# Designing a helical minibinder for the head-to-tail stopper

The site on the head-to-tail stopper posed a mixed chemical problem. A binder had to cover aromatic rings and prolines spread over strands and loops, while also accommodating several arginines and exposed backbone groups that need polar partners. The starting design was a 71-residue minibinder with two helices, the first of which supplied most of the contacts. Every structure and binding effect described here was computed, not measured.

Target sequence: MFPTPENNTIKHITREKIGENALGQPVYAEQPTIRERAVYGWRPKLARDGATAALDGRTITELYLLMPEGDYADGDVIELPDGKQYTVQGDVEDFNHGPFGWEPGYRLTMRRVHDGQA

Starting binder sequence: MSREELLKLYEFVDYINMVLMKQRYKAKKAAGSNPKLKNEYGELAKDLLELERMSMNILIKVDKMIDEIDQ

This is the structural model for those sequences.
């Protein structure tokens, strides 16, 4: 029996919009909402896929996350089981309409920026 | 193989990689929840992981080959 692994459970971290100020600007909750969610896995996003290279002393790690549900938004934070946090970049891609009746689910790009000095 | 054929192969294998990752996940979960077929689902998950790894190797290799054509 496989243990109940944290490998396929991530933390989906959001800040809920709780209103607007007098200027119509969004106001977000001070405390984040953290959801533990199952995902299929993650893998490196390759340069062919448009991965961003490192910037001036800053290392950028971009991953694809593959998941059964598509309700993730640009700017959401994903914490992987190793504790590293990534920010969702752009819209979720829906892959459930492909050939042969396969429904692989949804995919998103997420990015972590860190010092290149590691 | 032409550059165009390599690009089509890349797109196909990219899709296959996503399918394999999902099916590996499902096989792994099935091994954890089905005592009767635990070993069979466990072996299936291992085999799917090997295919998934091979598909990623193909993506890396084809990407490099296209870059070499483009130099």
């Amino acid at each position: 029996m496989f243990p109940t692994p944290e490998n396929n459970t991530i933390k989906h971290i959001t800040r809920e919009k709780i209103g607007e100020n007098a200027l119509g600007q969004p106001v977000y909750a001070e405390q984040p909402t953290i959801r533990e969610r199952a995902v299929y896995g993650w893998r490196p996003k390759l340069a062919r896929d448009g991965a961003t290279a490192a910037l001036d002393g800053r290392t950028i790690t971009e991953l694809y996350l593959l998941m059964p549900e598509g309700d993730y938004a640009d700017g959401d934070v994903i914490e992987l089981p190793d504790g590293k946090q990534y920010t969702v970049q752009g819209d979720v891609e829906d892959f459930n309409h492909g050939p042969f009746g396969w429904e692989p689910g949804y995919r998103l790009t997420m990015r972590r920026v860190h010092d290149g000095q590691a | 193989m032409s550059r165009e054929e390599l690009l089509k192969l890349y797109e196909f294998v990219d899709y296959i990689n996503m399918v394999l990752m999902k099916q590996r996940y499902k096989a792994k979960k099935a091994a954890g929840s089905n005592p009767k077929l635990k070993n069979e689902y466990g072996e299936l998950a291992k085999d799917l992981l090997e295919l998934e790894r091979m598909s990623m190797n193909i993506l890396i290799k084809v990407d490099k080959m296209i870059d070499e054509i483009d130099q």

Each variant was built on the working design, meaning the best one so far, and compared with it. All mutations were in the binder.

## The aromatic loop and the Arg48 edge

The first variant combined L7Y, Y15W, R24E and I66A, and it was predicted to bind worse. Binder Trp15 kept the tyrosine's contacts with the target loop at Gly98, Pro99, Trp102 and Pro104, and added Phe95. At target Arg48, the new Tyr7 gained packing, but binder Ala66 made little contact and the salt bridges from binder Asp63 and Asp67 disappeared. Those losses may have outweighed the added ring contacts. The starting design was kept.

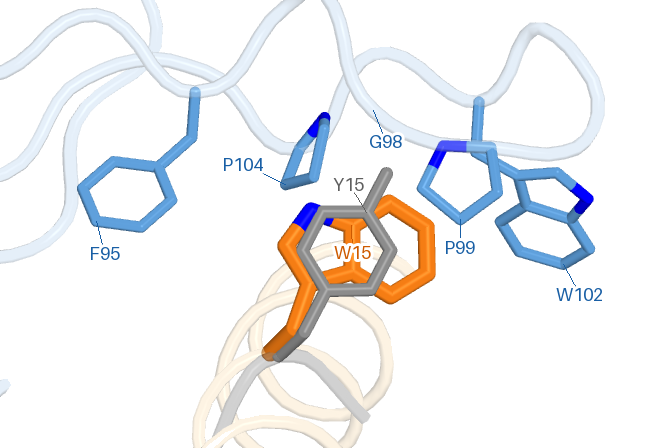
Y15W is shown with the old side chain in gray, the new one in orange, and target Phe95, Gly98, Pro99, Trp102 and Pro104 in blue. Only one of the repeated predictions is pictured each time, with dashes for its possible hydrogen bonds; the description keeps to bonds found in a majority of the models.

With N17L, M18F, L49K and D67E, predicted affinity was about the same. Binder Phe18 reached further than methionine, adding target Tyr40, Pro104, Gly105 and Tyr106 while leaving Arg107, and binder Lys49 met target Thr4. However, leucine could not reproduce the hydrogen bond from binder Asn17 to target Arg43, and the salt bridges to target Arg48 were lost. Gains and losses may have cancelled, and nothing was carried forward.

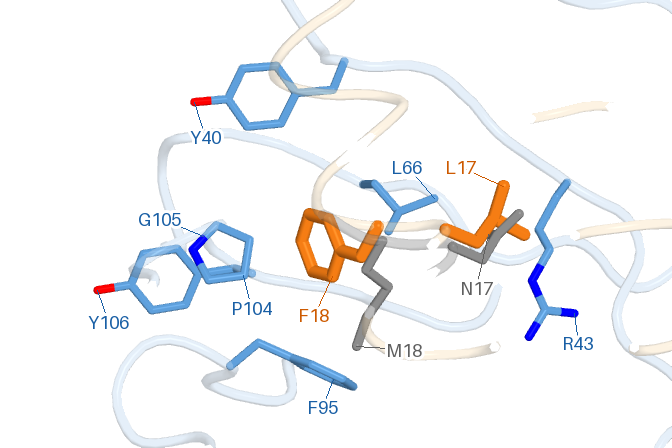
M18F and N17L are shown with target Tyr40, Arg43, Leu66, Phe95 and Pro104.

Y10D, K22F, Y25M and D67Y together were predicted to diminish binding sharply. The complex could not be modelled reliably, so only the former contacts were known. Binder Tyr10 had lain against target Leu46, Arg48 and Asp49, hydrogen-bonding to the last, and an aspartate there could have been repelled by that acid. Binder Lys22 and Tyr25 had both touched target Tyr40, and binder Asp67 had paired with target Arg48.

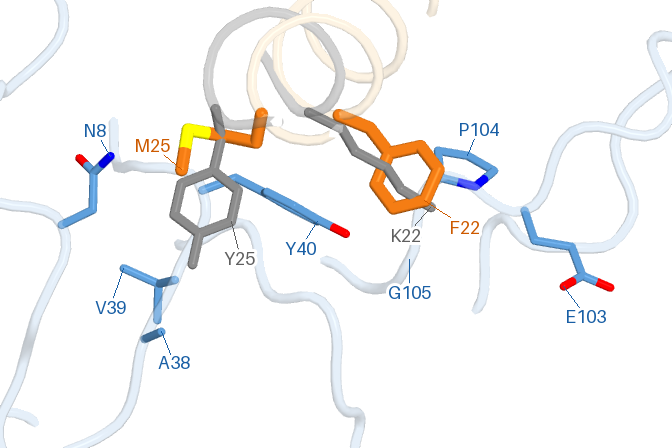
K22F and Y25M are shown with target Asn8, Tyr40, Glu103 and Pro104.

G42E, I66V and D67K left predicted binding essentially unchanged and were not adopted. Binder position 42 had no lasting contact before or after. The shorter Val66 only grazed target Arg48, and the salt bridges from binder positions 63 and 67 were lost. Binder Asp63 instead hydrogen-bonded to that arginine's backbone and leaned on target Leu46, suggesting that this edge accepted more than one arrangement.

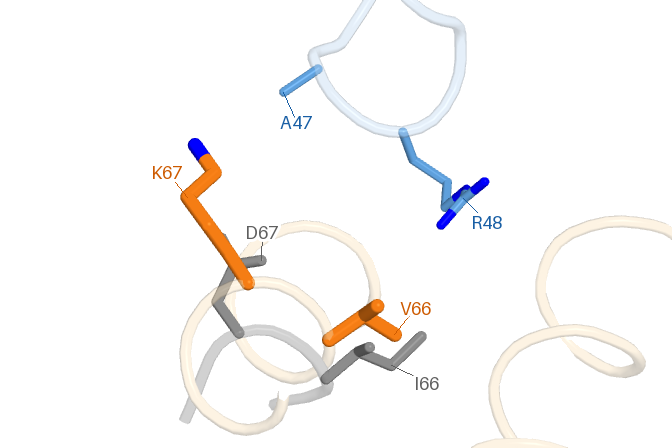
D67K and I66V are shown beside target Ala47 and Arg48.

## The surface around target Tyr40

Predicted affinity was far lower with Y25I and A31V, and no dependable binding geometry emerged. Binder Tyr25 had rested against target Asn8 and Tyr40, whereas binder Ala31 had no regular contact with the target. Exchanging a broad ring for a short, branched side chain was a plausible cause, although valine's weaker preference for helices could also have mattered.

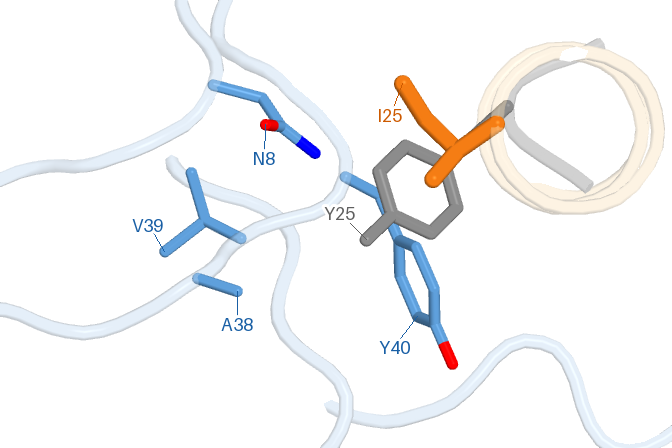
Y25I is shown with target Asn8, Ala38, Val39 and Tyr40.

The variant carrying K22I, K28W, K38L and I60V was predicted to bind worse. Binder Ile22 added packing against target Leu66 but could not make lysine's hydrogen bond to the target Glu103 backbone. Binder Trp28 likewise exchanged a hydrogen bond to target Asn8 for packing against Thr4 and Pro5. Binder Val60 lost target Leu46, while position 38 stayed out of contact. The new nonpolar contacts apparently did not repay these losses.

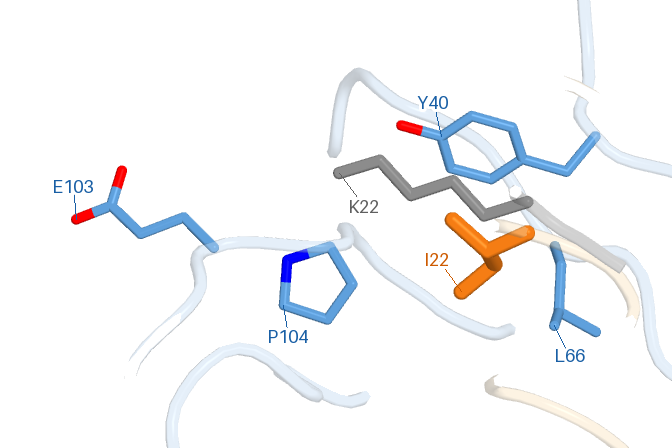
K22I is shown with target Tyr40, Leu66, Glu103 and Pro104.

The combination of K22W, G32E and L37M was predicted to boost binding, and it became the working design. Binder Trp22 gave up lysine's backbone hydrogen bond but spread its indole ring across target Tyr40, Trp102, Glu103 and Pro104. Neither of the other mutated residues held a contact with the target. This bridge between strand and loop was therefore the likeliest explanation, though it was not tested alone.

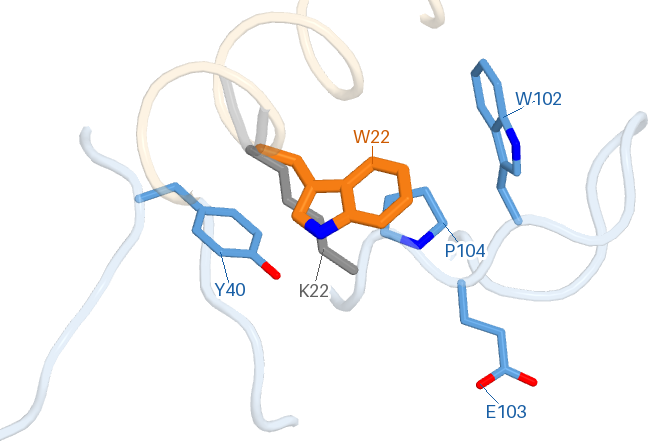
K22W is shown among target Tyr40, Trp102, Glu103 and Pro104.

Pairing W22K with R24Y lowered predicted affinity. Binder Lys22 recovered its hydrogen bond to the target Glu103 backbone but did not reach target Trp102. Binder Arg24 had touched target Pro5 and hydrogen-bonded to the Tyr40 backbone in the working design, and tyrosine did neither. Either loss could have contributed, and the binder kept Trp22 and Arg24.

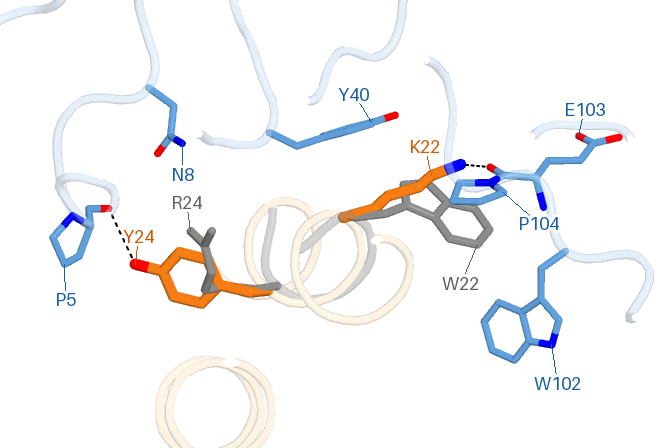
W22K and R24Y are shown with target Pro5, Tyr40, Trp102, Glu103 and Pro104.

A variant with Y25L, L49K, I66Y and D67Q was predicted to bind far worse and could not be placed on the target with confidence. Binder Tyr25 had covered target Asn8, Val39 and Tyr40, binder Leu49 had touched target Pro5, and the other two positions had engaged target Arg48. Replacing Tyr25 had again coincided with a large loss, which pointed to its ring without isolating it.

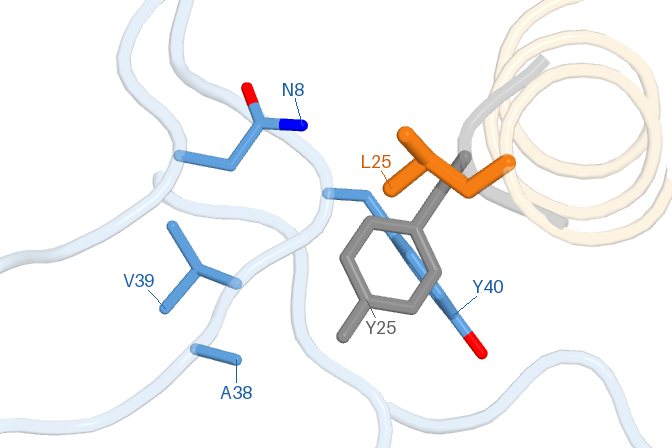
Y25L is shown with target Asn8, Ala38, Val39 and Tyr40.

## The central patch and its polar borders

M18F, V19E and K28Q were predicted to diminish binding. Binder Phe18 retained methionine's contacts, including target Leu66 and Phe95, and added Arg107. Binder Glu19 still lay against target Trp102, but it put a charge where a nonpolar side chain had been. Binder Gln28 kept the hydrogen bond to target Asn8 and lost those to the Pro5 and Glu6 backbone. Partly burying an acid and losing those bonds were both possible costs.

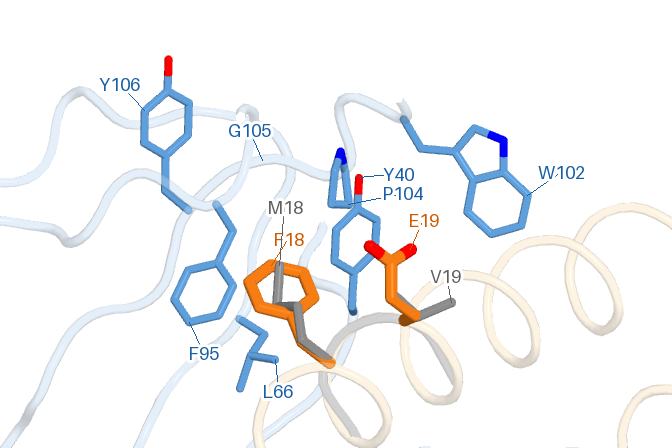
M18F and V19E are shown with target Tyr40, Leu66, Phe95, Trp102 and Pro104.

For Y10E, K28Y, L59F and I66Y, predicted affinity was much lower, and the modelled complex was too uncertain to yield new contacts. Binder Lys28 had hydrogen-bonded to the target's N-terminal loop, while binder Leu59 had only brushed the target and Ile66 had met target Arg48. As with Y10D, an acid replaced the ring beside target Asp49, so lost packing and charge repulsion may have contributed.

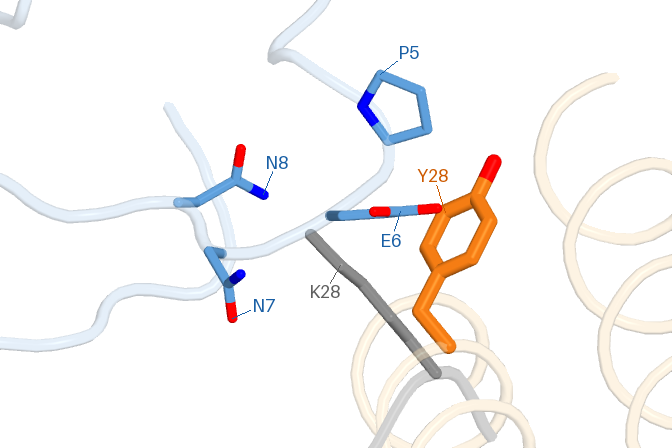
K28Y is shown beside target Pro5, Glu6, Asn7 and Asn8.

The binder was predicted to bind worse with Y15A and D63Q. Alanine removed the contact between binder Tyr15 and target Phe95. Binder Gln63 formed hydrogen bonds to the backbone of target Ala47 and Arg48 but, being neutral, gave up the salt bridge. Binder Ile66 also lost its packing against that arginine. The new hydrogen bonds seemingly did not make up for the missing ring and charge.

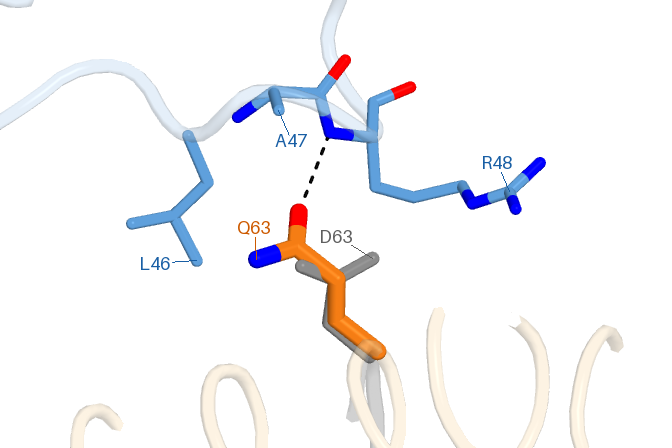
D63Q is shown with target Leu46, Ala47 and Arg48.

With L7E and M18A, predicted affinity was higher, and both mutations entered the working design. Binder Leu7 had scarcely reached target Arg48, whereas glutamate packed against it and formed a salt bridge, as binder Asp63 lost its own. Binder Ala18 touched only target Leu66 and Phe95, yet binder Tyr15 gained a hydrogen bond to the Phe95 backbone and packing against target Pro104. The smaller side chain may have let its neighbors settle, though its effect could not be separated from that of the new charge pair.

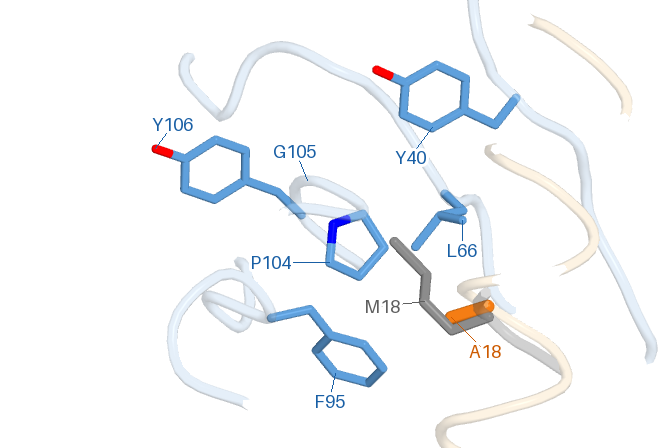
M18A is shown with target Tyr40, Leu66, Phe95, Pro104, Gly105 and Tyr106.

Q23Y and K28M made no clear difference to predicted binding, so the working design stayed as it was. Binder Tyr23 reached target Trp102, which glutamine had not been contacting. Binder Met28 touched target Pro5 but lacked lysine's hydrogen bonds to target Asn8 and the Glu6 backbone. An aromatic gain may have balanced a polar loss.

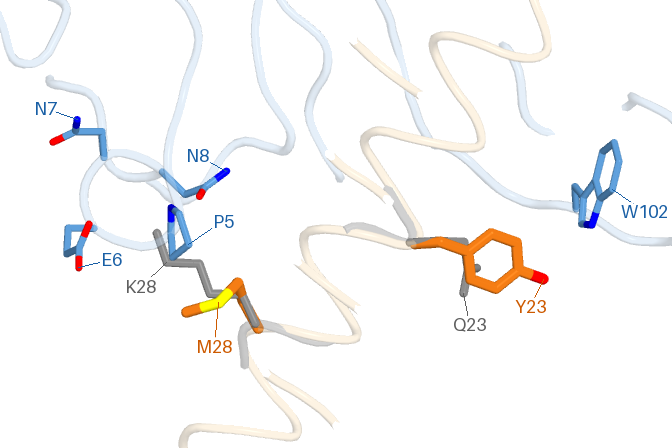
K28M and Q23Y are shown with target Pro5, Glu6, Asn8 and Trp102.

## The Arg43 strand and neighboring loops

Together, N17E, M21F, W22I and I60M were predicted to diminish binding greatly. Binder Glu17 gained a salt bridge to target Arg43, and binder Phe21 lay along the target strand from Tyr40 to Arg43, but the binder as a whole shifted. Its Ile22 and Tyr15 lost target Trp102, its Met60 lost target Leu46, and its Glu7 no longer paired with target Arg48. A rigid ring in place of flexible Met21 may have helped to displace the helix.

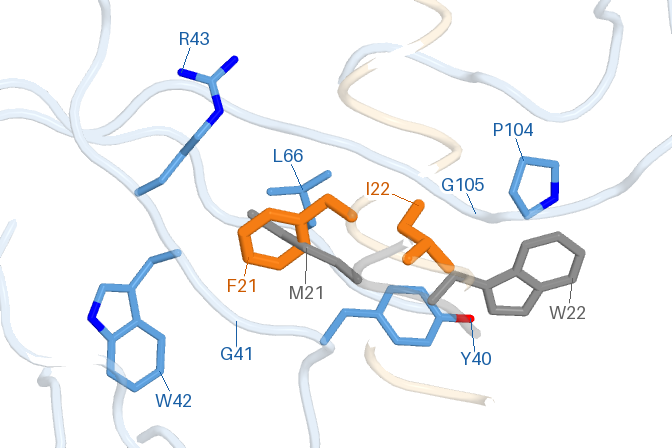
M21F and W22I are shown with target Tyr40, Gly41, Trp42, Arg43, Leu66 and Pro104.

E43Q, R53D and D63N gave lower predicted affinity. Binder Asp53 lost the hydrogen bond that arginine had made to target Thr4, and binder position 43 remained out of contact. Binder Asn63 hydrogen-bonded to target Arg48, whose salt bridge passed from binder Glu7 to Asp67. These modest rearrangements did not single out a cause.

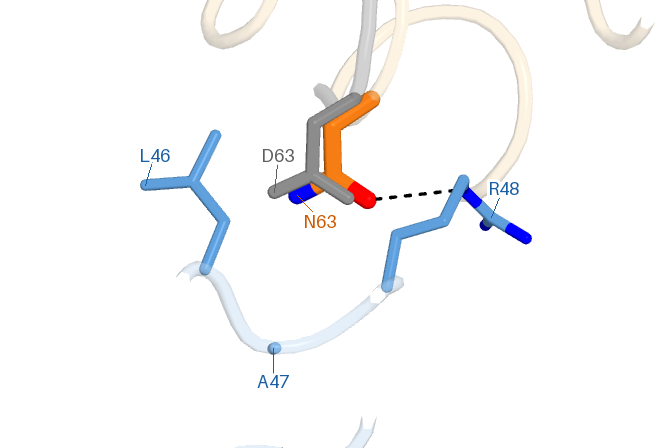
D63N is shown with target Leu46, Ala47 and Arg48.

The variant carrying Q23Y, R24K, M56F and I60V was predicted to bind better and became the working design. Binder Tyr23 added packing against target Trp102, and binder Lys24 preserved the hydrogen bond to the target Tyr40 backbone. Binder Phe56 covered target Arg43, Pro44 and Leu46, as methionine had, while binder Val60 retained Leu46. The flat phenylalanine ring may have fitted this patch more closely. Q23Y and I60V had each appeared earlier without a predicted gain, so the accompanying mutations seemed to matter.

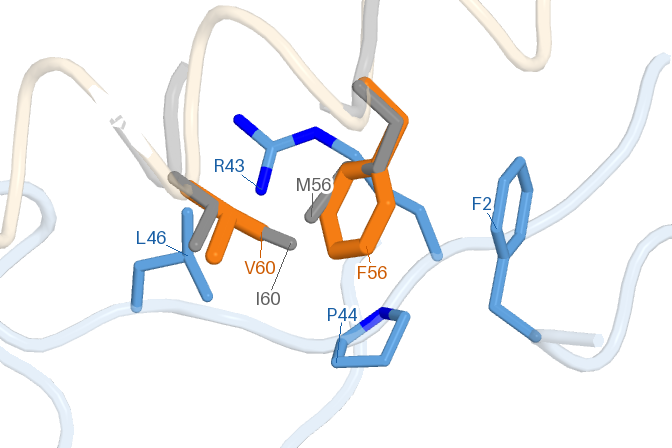
M56F and I60V are shown with target Phe2, Arg43, Pro44 and Leu46.

Predicted affinity fell with M21I and W22K. Binder Ile21 no longer reached target Trp42 and Arg43, as the longer methionine had. Binder Lys22 kept the hydrogen bond to the target Glu103 backbone, but both it and binder Tyr23 lost target Trp102. Reduced coverage of the strand and loop was a reasonable explanation, consistent with the earlier return to lysine.

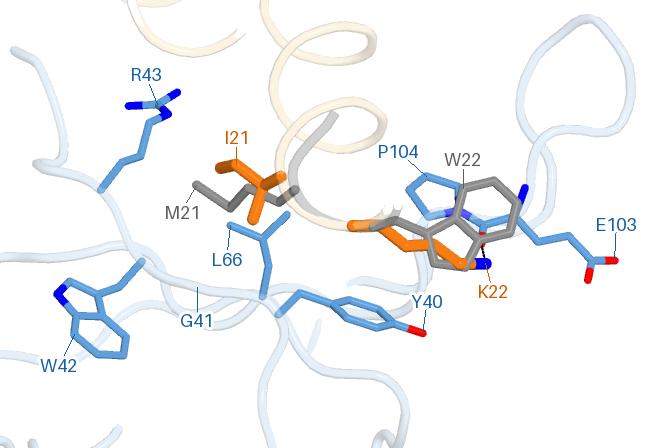
M21I and W22K are shown with target Tyr40, Trp42, Arg43, Leu66, Glu103 and Pro104.

A variant with R3K, Y15F, Y25I and I66F was predicted to bind worse. Binder Lys3 no longer placed a positive charge near target Arg48, and binder Phe66 maintained the packing there. Lacking a hydroxyl, binder Phe15 lost the hydrogen bond to the target Phe95 backbone. Binder Ile25 kept target Asn8 and Tyr40 but lost Ala38, and the hydrogen bonds from nearby binder Lys28 disappeared. These polar losses may have driven the decline. The binder still had a defined position, so losing Tyr25 did not always abolish it.

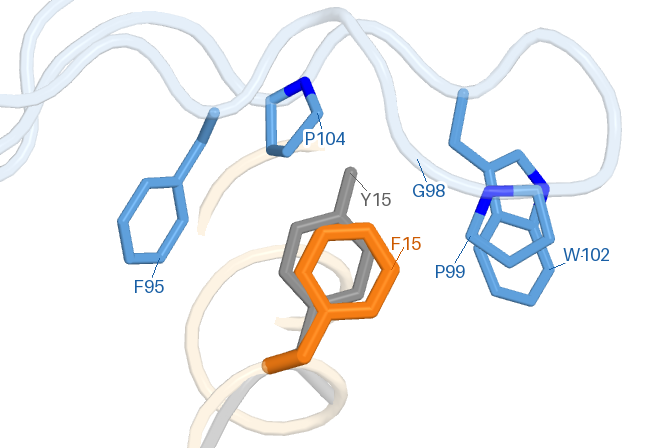
Y15F is shown with target Phe95, Gly98, Pro99, Trp102 and Pro104.

## The whole interface

The best design overall carried L7E, M18A, K22W, Q23Y, R24K, G32E, L37M, M56F and I60V. It was predicted to bind far better than the starting design, and its interface was modelled with confidence.

Final binder sequence: MSREELEKLYEFVDYINAVLMWYKYKAKKAAESNPKMKNEYGELAKDLLELERMSFNILVKVDKMIDEIDQ

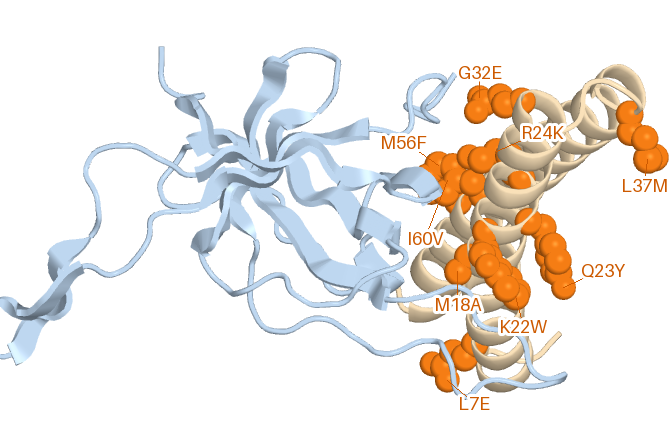
The final complex is shown with the target in pale blue, the binder in pale orange, and side chains that differ from the start as orange spheres.

The predictions favored a first helix with aromatic side chains spaced along its length. Binder Tyr10 covered target Leu46, Arg48 and Asp49, binder Tyr15 engaged the target loop beginning at Phe95, binder Trp22 spanned target Tyr40 and Trp102, and binder Tyr25 met target Asn8 and Tyr40. Between these rings, a small Ala18 was sufficient and a flexible Met21 followed the target strand. On the second helix, nonpolar Phe56 and Val60 covered target Leu46.

Around that packing, the predictions favored complementary polar groups. Binder Glu7 paired with target Arg48, and binder Asp14, which was never varied, paired with target Arg43 and Arg107. Binder Lys24, Lys28 and Asp63 hydrogen-bonded to exposed target backbone.

The predictions disfavored variants that put an acid at binder position 10 or 19, replaced Tyr15, Met21, Trp22 or Tyr25, or neutralized Asp63. Because mutations always came in groups, these preferences remained inferences. Larger side chains did not reliably raise predicted affinity, and the favored designs added contacts while keeping the aromatic residues of the first helix on the target.